The target is a PemK/MazF family toxin from a type II toxin-antitoxin system of Cyanophyceae.

Target sequence: MSEMIKFLSYGDIVLVALPSNQPQGHEQEGKKPAIIVGIPKGVTRYPLILLAPLTSKIGKWALENPLMYPKLSPRVDALPQESVVLLDQIRAVDVKRVISYLGSLTSNEYELIQNGLSKIFNINGA

Starting nanobody, numbered sequentially along the chain: QVQLVESGGGLVQAGGSLRLSCAASGFTFPILQMRWYRQAPGKEREWVAAILGLNGNTYYADSVKGRFTISRDNAKNTVYLQMNSLKPEDTAVYYCNVLVRRRVFSTEDYWGQGTQVTVSA

All structures and binding changes here come from computer prediction, not from experiments.

## Round 1

Q: What do Q33E in CDR1 and V104T and T107R in CDR3 do to the starting nanobody, our first parent?

A: The variant ranks lower and is dropped. Arg107 forms a new salt bridge with target Asp77, while positions 33 and 104 keep their contacts. However, binder Leu32 leaves target Phe7, and Leu54 and Asn55 leave target Val95. These losses may outweigh the new charge pair.

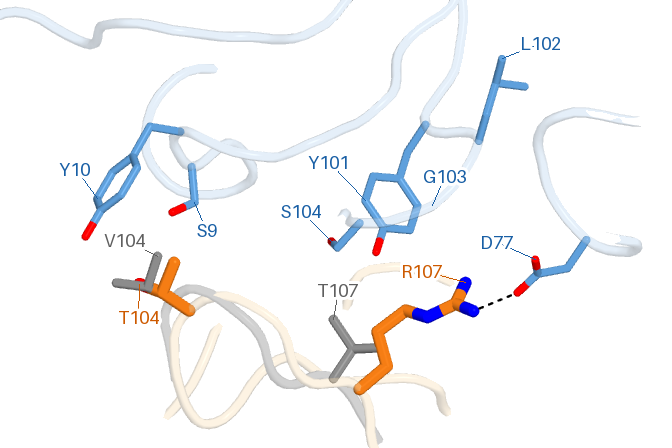
T107R and V104T near target Tyr10, Asp77 and Tyr101, with old side chains gray, new ones orange and target residues blue. These views use one predicted model apiece and draw its polar contacts as dashes; the discussion ignores those that don't recur across predictions.

## Round 2

Q: What if Q33E and V104T come with M34E in CDR1 instead?

A: Computed binding goes up, making this the parent. The contacts do not explain why: Glu33 only grazes target Tyr101, as glutamine did, position 34 stays off the target, and Thr104 replaces valine against target Tyr10.

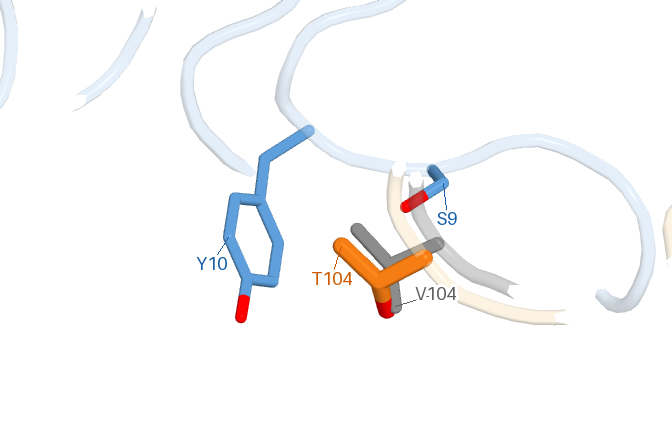
V104T beside target Ser9 and Tyr10.

## Round 3

Q: How does CDR2 take L54M, N55Y and Y59L?

A: The design ranks far lower. Leu54 nestles among target Met4, Leu8, Val95 and Val98, whereas methionine finds no lasting contact. Tyr55 rests on Val95 but lacks asparagine's hydrogen bonds to the Val95 and Val98 backbone. Leu59 shifts from target Ser100 to Ile99. Losing both hydrophobic packing and backbone bonds is the likely cost.

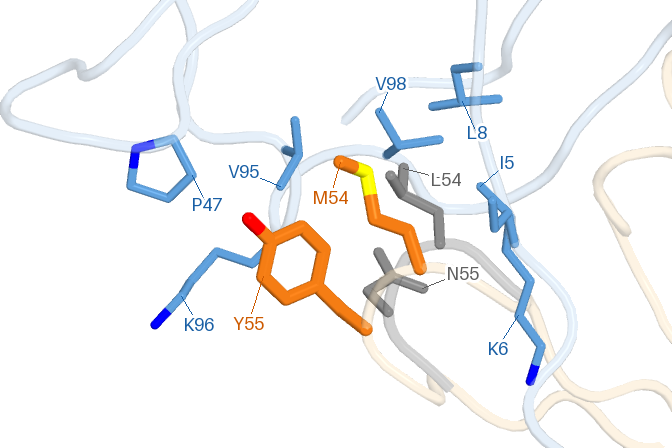
L54M and N55Y near target Leu8, Val95 and Val98.

## Round 4

Q: What follows from P30I and E34M in CDR1 with T104P in CDR3?

A: Computed binding goes down. Ile30 reaches target Lys6 and Phe7, improving on proline's glancing touch, Pro104 still meets target Tyr10, and Met34 contacts nothing steadily. The trouble may lie in CDR2, which gains hydrogen bonds to target Ile99 but loses its hold on Val95 and the Asn57 bond to Val98.

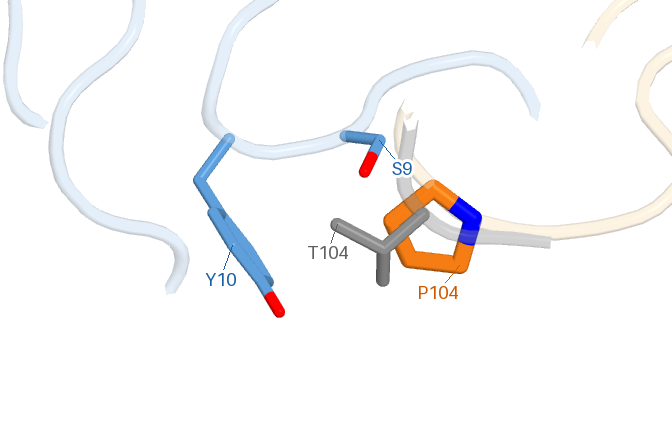
T104P beside target Ser9 and Tyr10.

## Round 5

Q: What happens with L52S in CDR2 and F105Y in CDR3?

A: The variant ranks far lower, and the model cannot place it reliably. In the parent, Leu52 covers target Val98, and Phe105 lies against target Tyr10, Thr106, Ser107 and Tyr110. Both substitutions put a hydroxyl into a packing role, and either could be responsible.

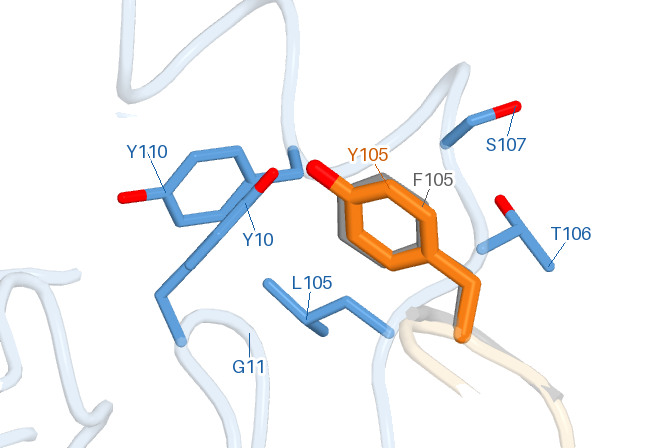
F105Y with target Tyr10, Thr106, Ser107 and Tyr110.

## Round 6

Q: Do T104V and E108A, both in CDR3, make a difference?

A: Computed binding is about level, so the parent stays. Valine meets target Tyr10 just as the similarly shaped threonine does, and position 108 makes no steady contact either way. This suggests V104T contributed little in round 2.

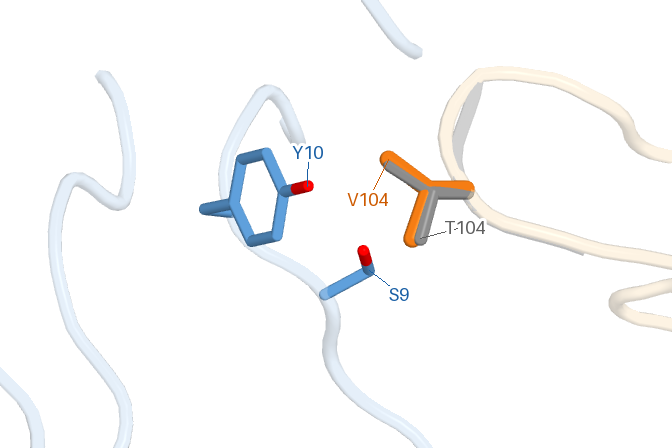
T104V beside target Ser9 and Tyr10.

## Round 7

Q: How do G53R and Y59I in CDR2 fare?

A: The design ranks higher and becomes the parent. Arg53 lies against target Phe7, which glycine did not reach, and Ile59 trades target Ser100 for the hydrophobic Ile99. Binder Glu33 also gains hydrogen bonds to target Ser100 and the Tyr101 backbone. Better packing and these bonds plausibly help, though neither substitution is tested alone.

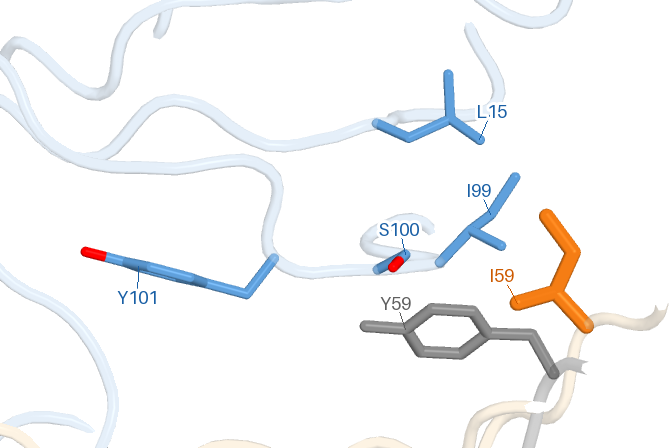
Y59I near target Ile99, Ser100 and Tyr101.

## Round 8

Q: What about F29Y in CDR1, R53G in CDR2 and T107R in CDR3?

A: Computed binding goes down sharply. Threonine at 107 simply touches target Tyr101, while arginine adds a salt bridge to target Asp12 and hydrogen bonds to Tyr101 and Ser104. Position 29 stays off the target. Gly53, however, hardly reaches target Phe7, and Glu33 loses its bond to target Ser100. Undoing those round 7 gains may matter more than the added polar contacts.

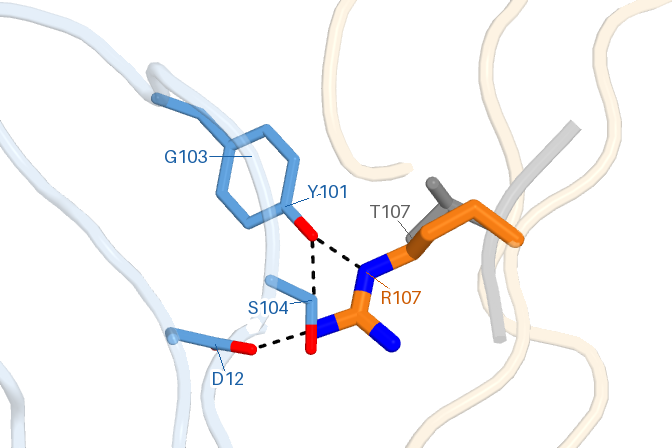
T107R among target Asp12, Tyr101 and Ser104.

## Round 9

Q: What does serine do in CDR2 and CDR3, through N55S and R101S?

A: This pair ranks far lower, with no dependable binding geometry. The parent's Asn55 bonds to the backbone of target Val95 and Val98, and its Arg101 pairs with target Asp12. Serine is shorter and uncharged, so it probably replaces these poorly.

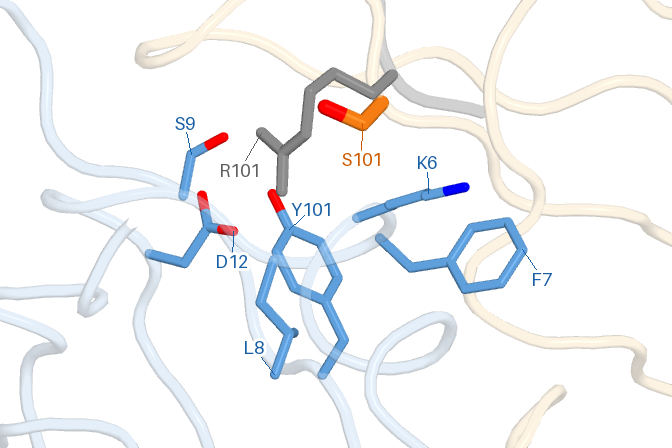
R101S near target Ser9 and Asp12.

## Round 10

Q: Where do L32F in CDR1 and L99E in CDR3 take the design?

A: Far down in computed binding, and the predicted complex becomes uncertain. Both leucines lean on target Tyr101, with Leu32 also touching Phe7. Phenylalanine may crowd this aromatic patch, and glutamate brings charge to a hydrophobic contact.

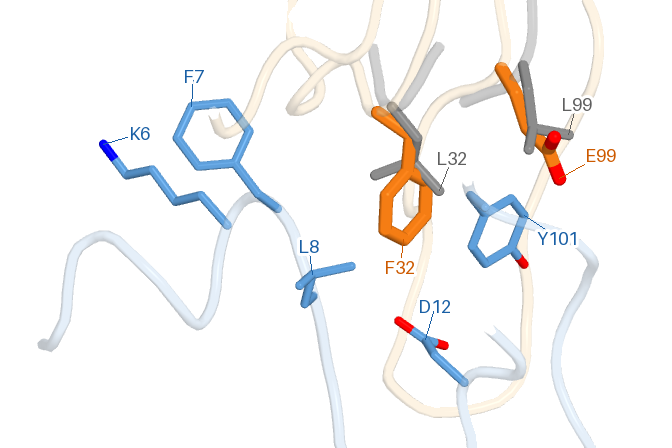
L32F and L99E near target Phe7 and Tyr101.

## Round 11

Q: What comes of R35E in CDR1, L54S in CDR2 and L99Y in CDR3?

A: The variant ranks far lower. Tyr99 keeps leucine's contact with target Tyr101, which position 35 only brushes with either charge. Ser54 touches target Met4 and Phe7 but loses Leu8. A small polar residue likely fills this hydrophobic site badly, though the charge reversal at 35 could also contribute.

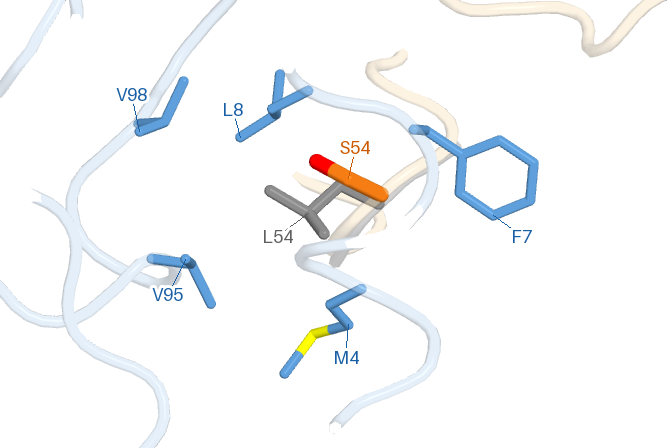
L54S among target Met4, Phe7, Leu8 and Val98.

## Round 12

Q: And hydrophobic residues at the round 9 positions, N55F and R101I?

A: Computed binding goes down steeply, and no trustworthy arrangement emerges. Phenylalanine's side chain cannot hydrogen bond to the backbone of target Val95 and Val98, and isoleucine cannot form a salt bridge with target Asp12. Because the positions again change together, their effects remain entangled.

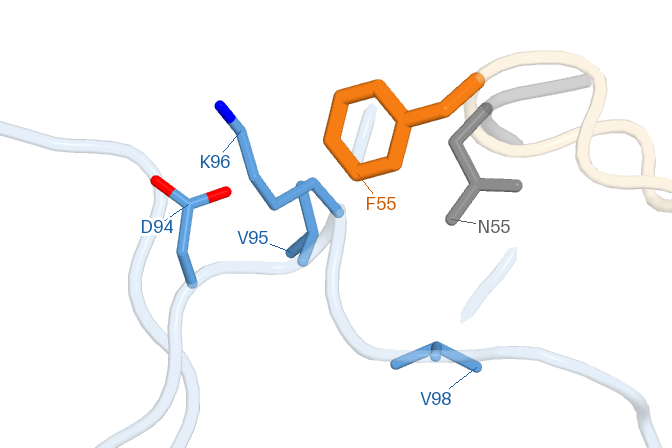
N55F, laid onto the parent's pose, near target Val95 and Val98.

## Round 13

Q: What is the effect of N57D in CDR2 with F105I in CDR3?

A: The design ranks far lower, and its placement is unresolved. Asn57 bonds to the backbone of target Lys96 and Val98, and aspartate lacks the amide's hydrogen donor. Isoleucine lacks the flat ring that Phe105 spreads between target Tyr10 and Tyr110. Either loss could matter.

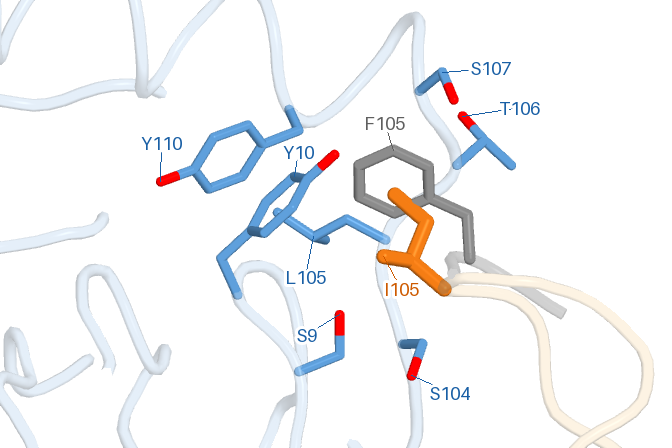
F105I with target Tyr10, Leu105 and Tyr110.

## Round 14

Q: What happens when P30I in CDR1 is paired with L99Y in CDR3?

A: Computed binding goes up, and this is the new parent. Ile30 settles against target Lys6 and Phe7, where proline only skimmed Lys6, and Tyr99 offers target Tyr101 a broader surface than leucine. Binder Arg35 gains a bond to the Tyr101 backbone and Leu54 adds target Met4 and Val98, although CDR3 lets go of target Tyr10. Both substitutions appeared earlier in lower-ranking variants, so a losing combination need not condemn every member.

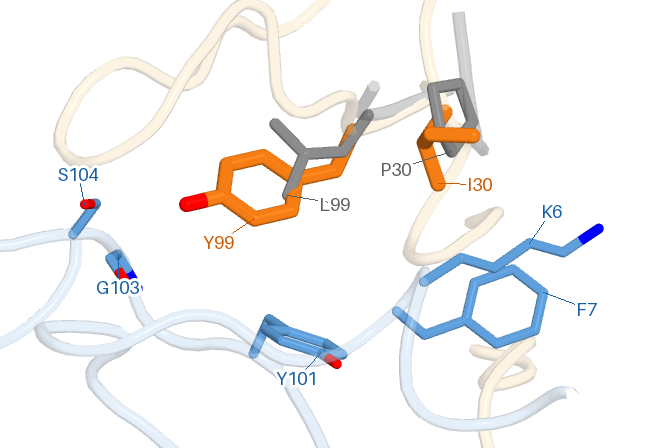
L99Y and P30I near target Lys6, Phe7 and Tyr101.

## Round 15

Q: How does CDR3 respond to Y99E and F105Y?

A: The variant ranks far lower. Glu99 hydrogen bonds to target Tyr101 instead of packing against it, and Tyr105 gains target Tyr10 but loses Leu105. Binder Leu54 also slips off target Val95. A hydrogen bond may be a poor exchange for packing here, but the cost cannot be split between the substitutions.

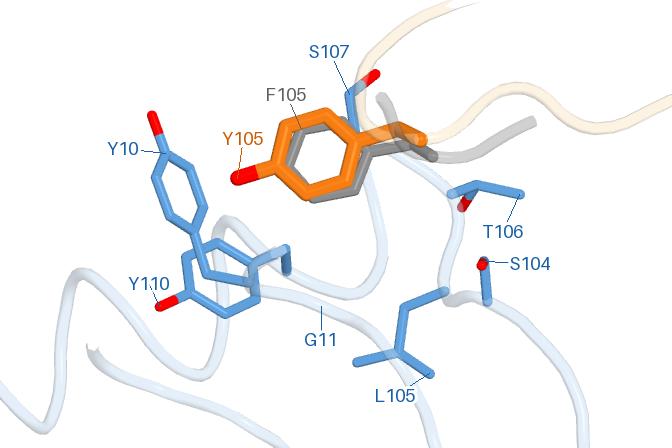
F105Y with target Tyr10, Leu105 and Tyr110.

## Round 16

Q: What do N55K in CDR2 and F105M in CDR3 bring?

A: A large drop in computed binding. Met105 keeps phenylalanine's partners and adds target Tyr10 and Gly11, though a flexible chain may fit less snugly than a ring. Lys55 touches target Met4 and Ile99 and keeps the Val98 backbone bond, but loses the one to Val95. CDR1 also gives up contacts with target Lys6, Ser100 and Tyr101, which may add to the cost.

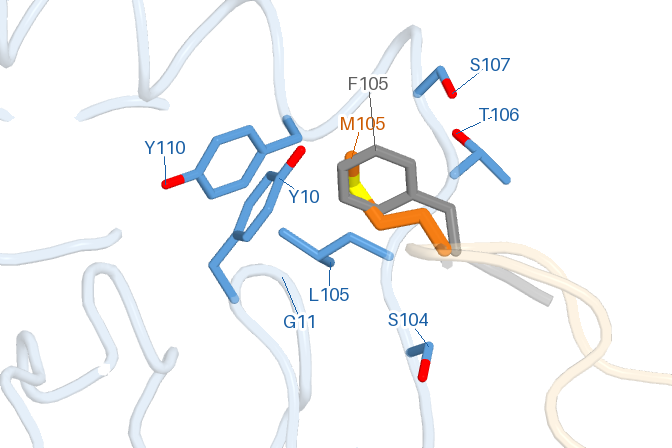
F105M with target Tyr10, Gly11, Leu105 and Tyr110.

## Round 17

Q: What results from L32K in CDR1 and Y99M in CDR3?

A: The design ranks far lower, and the model settles on no convincing complex. Lysine puts a charge where Leu32 meets target Phe7 and Tyr101, and methionine removes the ring facing Tyr101. Both plausibly weaken the same patch.

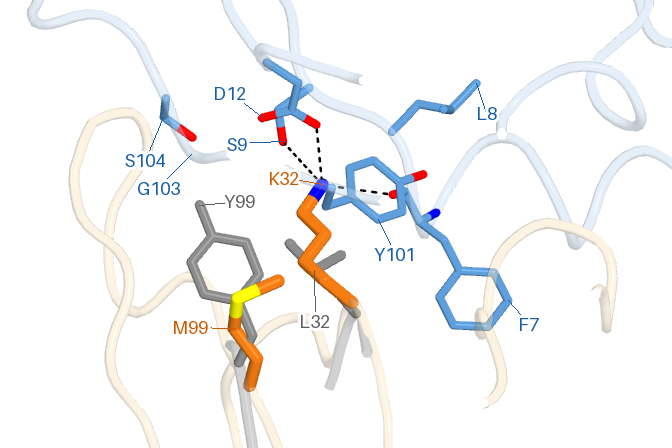
L32K and Y99M near target Phe7 and Tyr101.

## What the target wants

The round 14 design is the best overall, ranking far higher than the start with a confidently predicted interface. It carries P30I, Q33E, M34E, G53R, Y59I, L99Y and V104T.

Final sequence: QVQLVESGGGLVQAGGSLRLSCAASGFTFIILEERWYRQAPGKEREWVAAILRLNGNTIYADSVKGRFTISRDNAKNTVYLQMNSLKPEDTAVYYCNVYVRRRTFSTEDYWGQGTQVTVSA

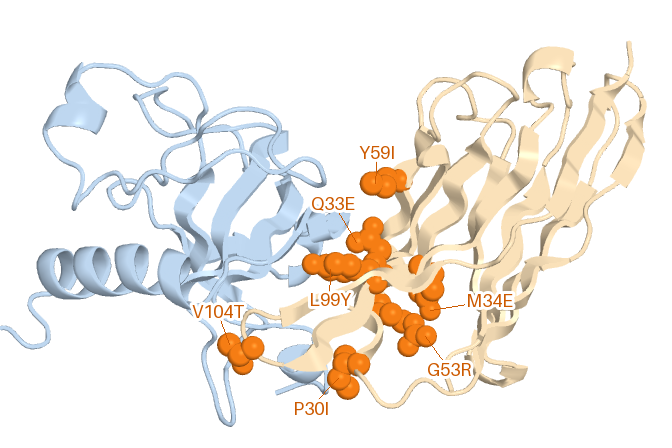
The final complex, target pale blue and binder pale orange, with side chains that differ from the start as orange spheres.

Since substitutions always came in groups, these preferences are inferences. The predictions favor covering target Phe7, in a helix, and Tyr101, in a strand, with binder Ile30, Leu32, Tyr99 and the long side chain of Arg53. They favor aliphatic residues at 52, 54 and 59, with Leu54 among target Met4, Leu8, Val95 and Val98, and phenylalanine at 105 against target Leu105 through Tyr110.

The favored polar groups have specific partners: binder Asn55 and Asn57 with the target backbone from Val95 to Val98, Glu33 and Arg35 with the strand at target Ser100 and Tyr101, and Arg101 with target Asp12. Binder position 104 appears to accept valine or threonine.

The predictions argue against charge at binder positions 32 and 99, serine at 52 or 54, and replacing Leu32, Leu54, Asn55, Asn57, Arg101 or Phe105. They also disfavor chasing a salt bridge with Arg107, since both variants that gain one rank lower.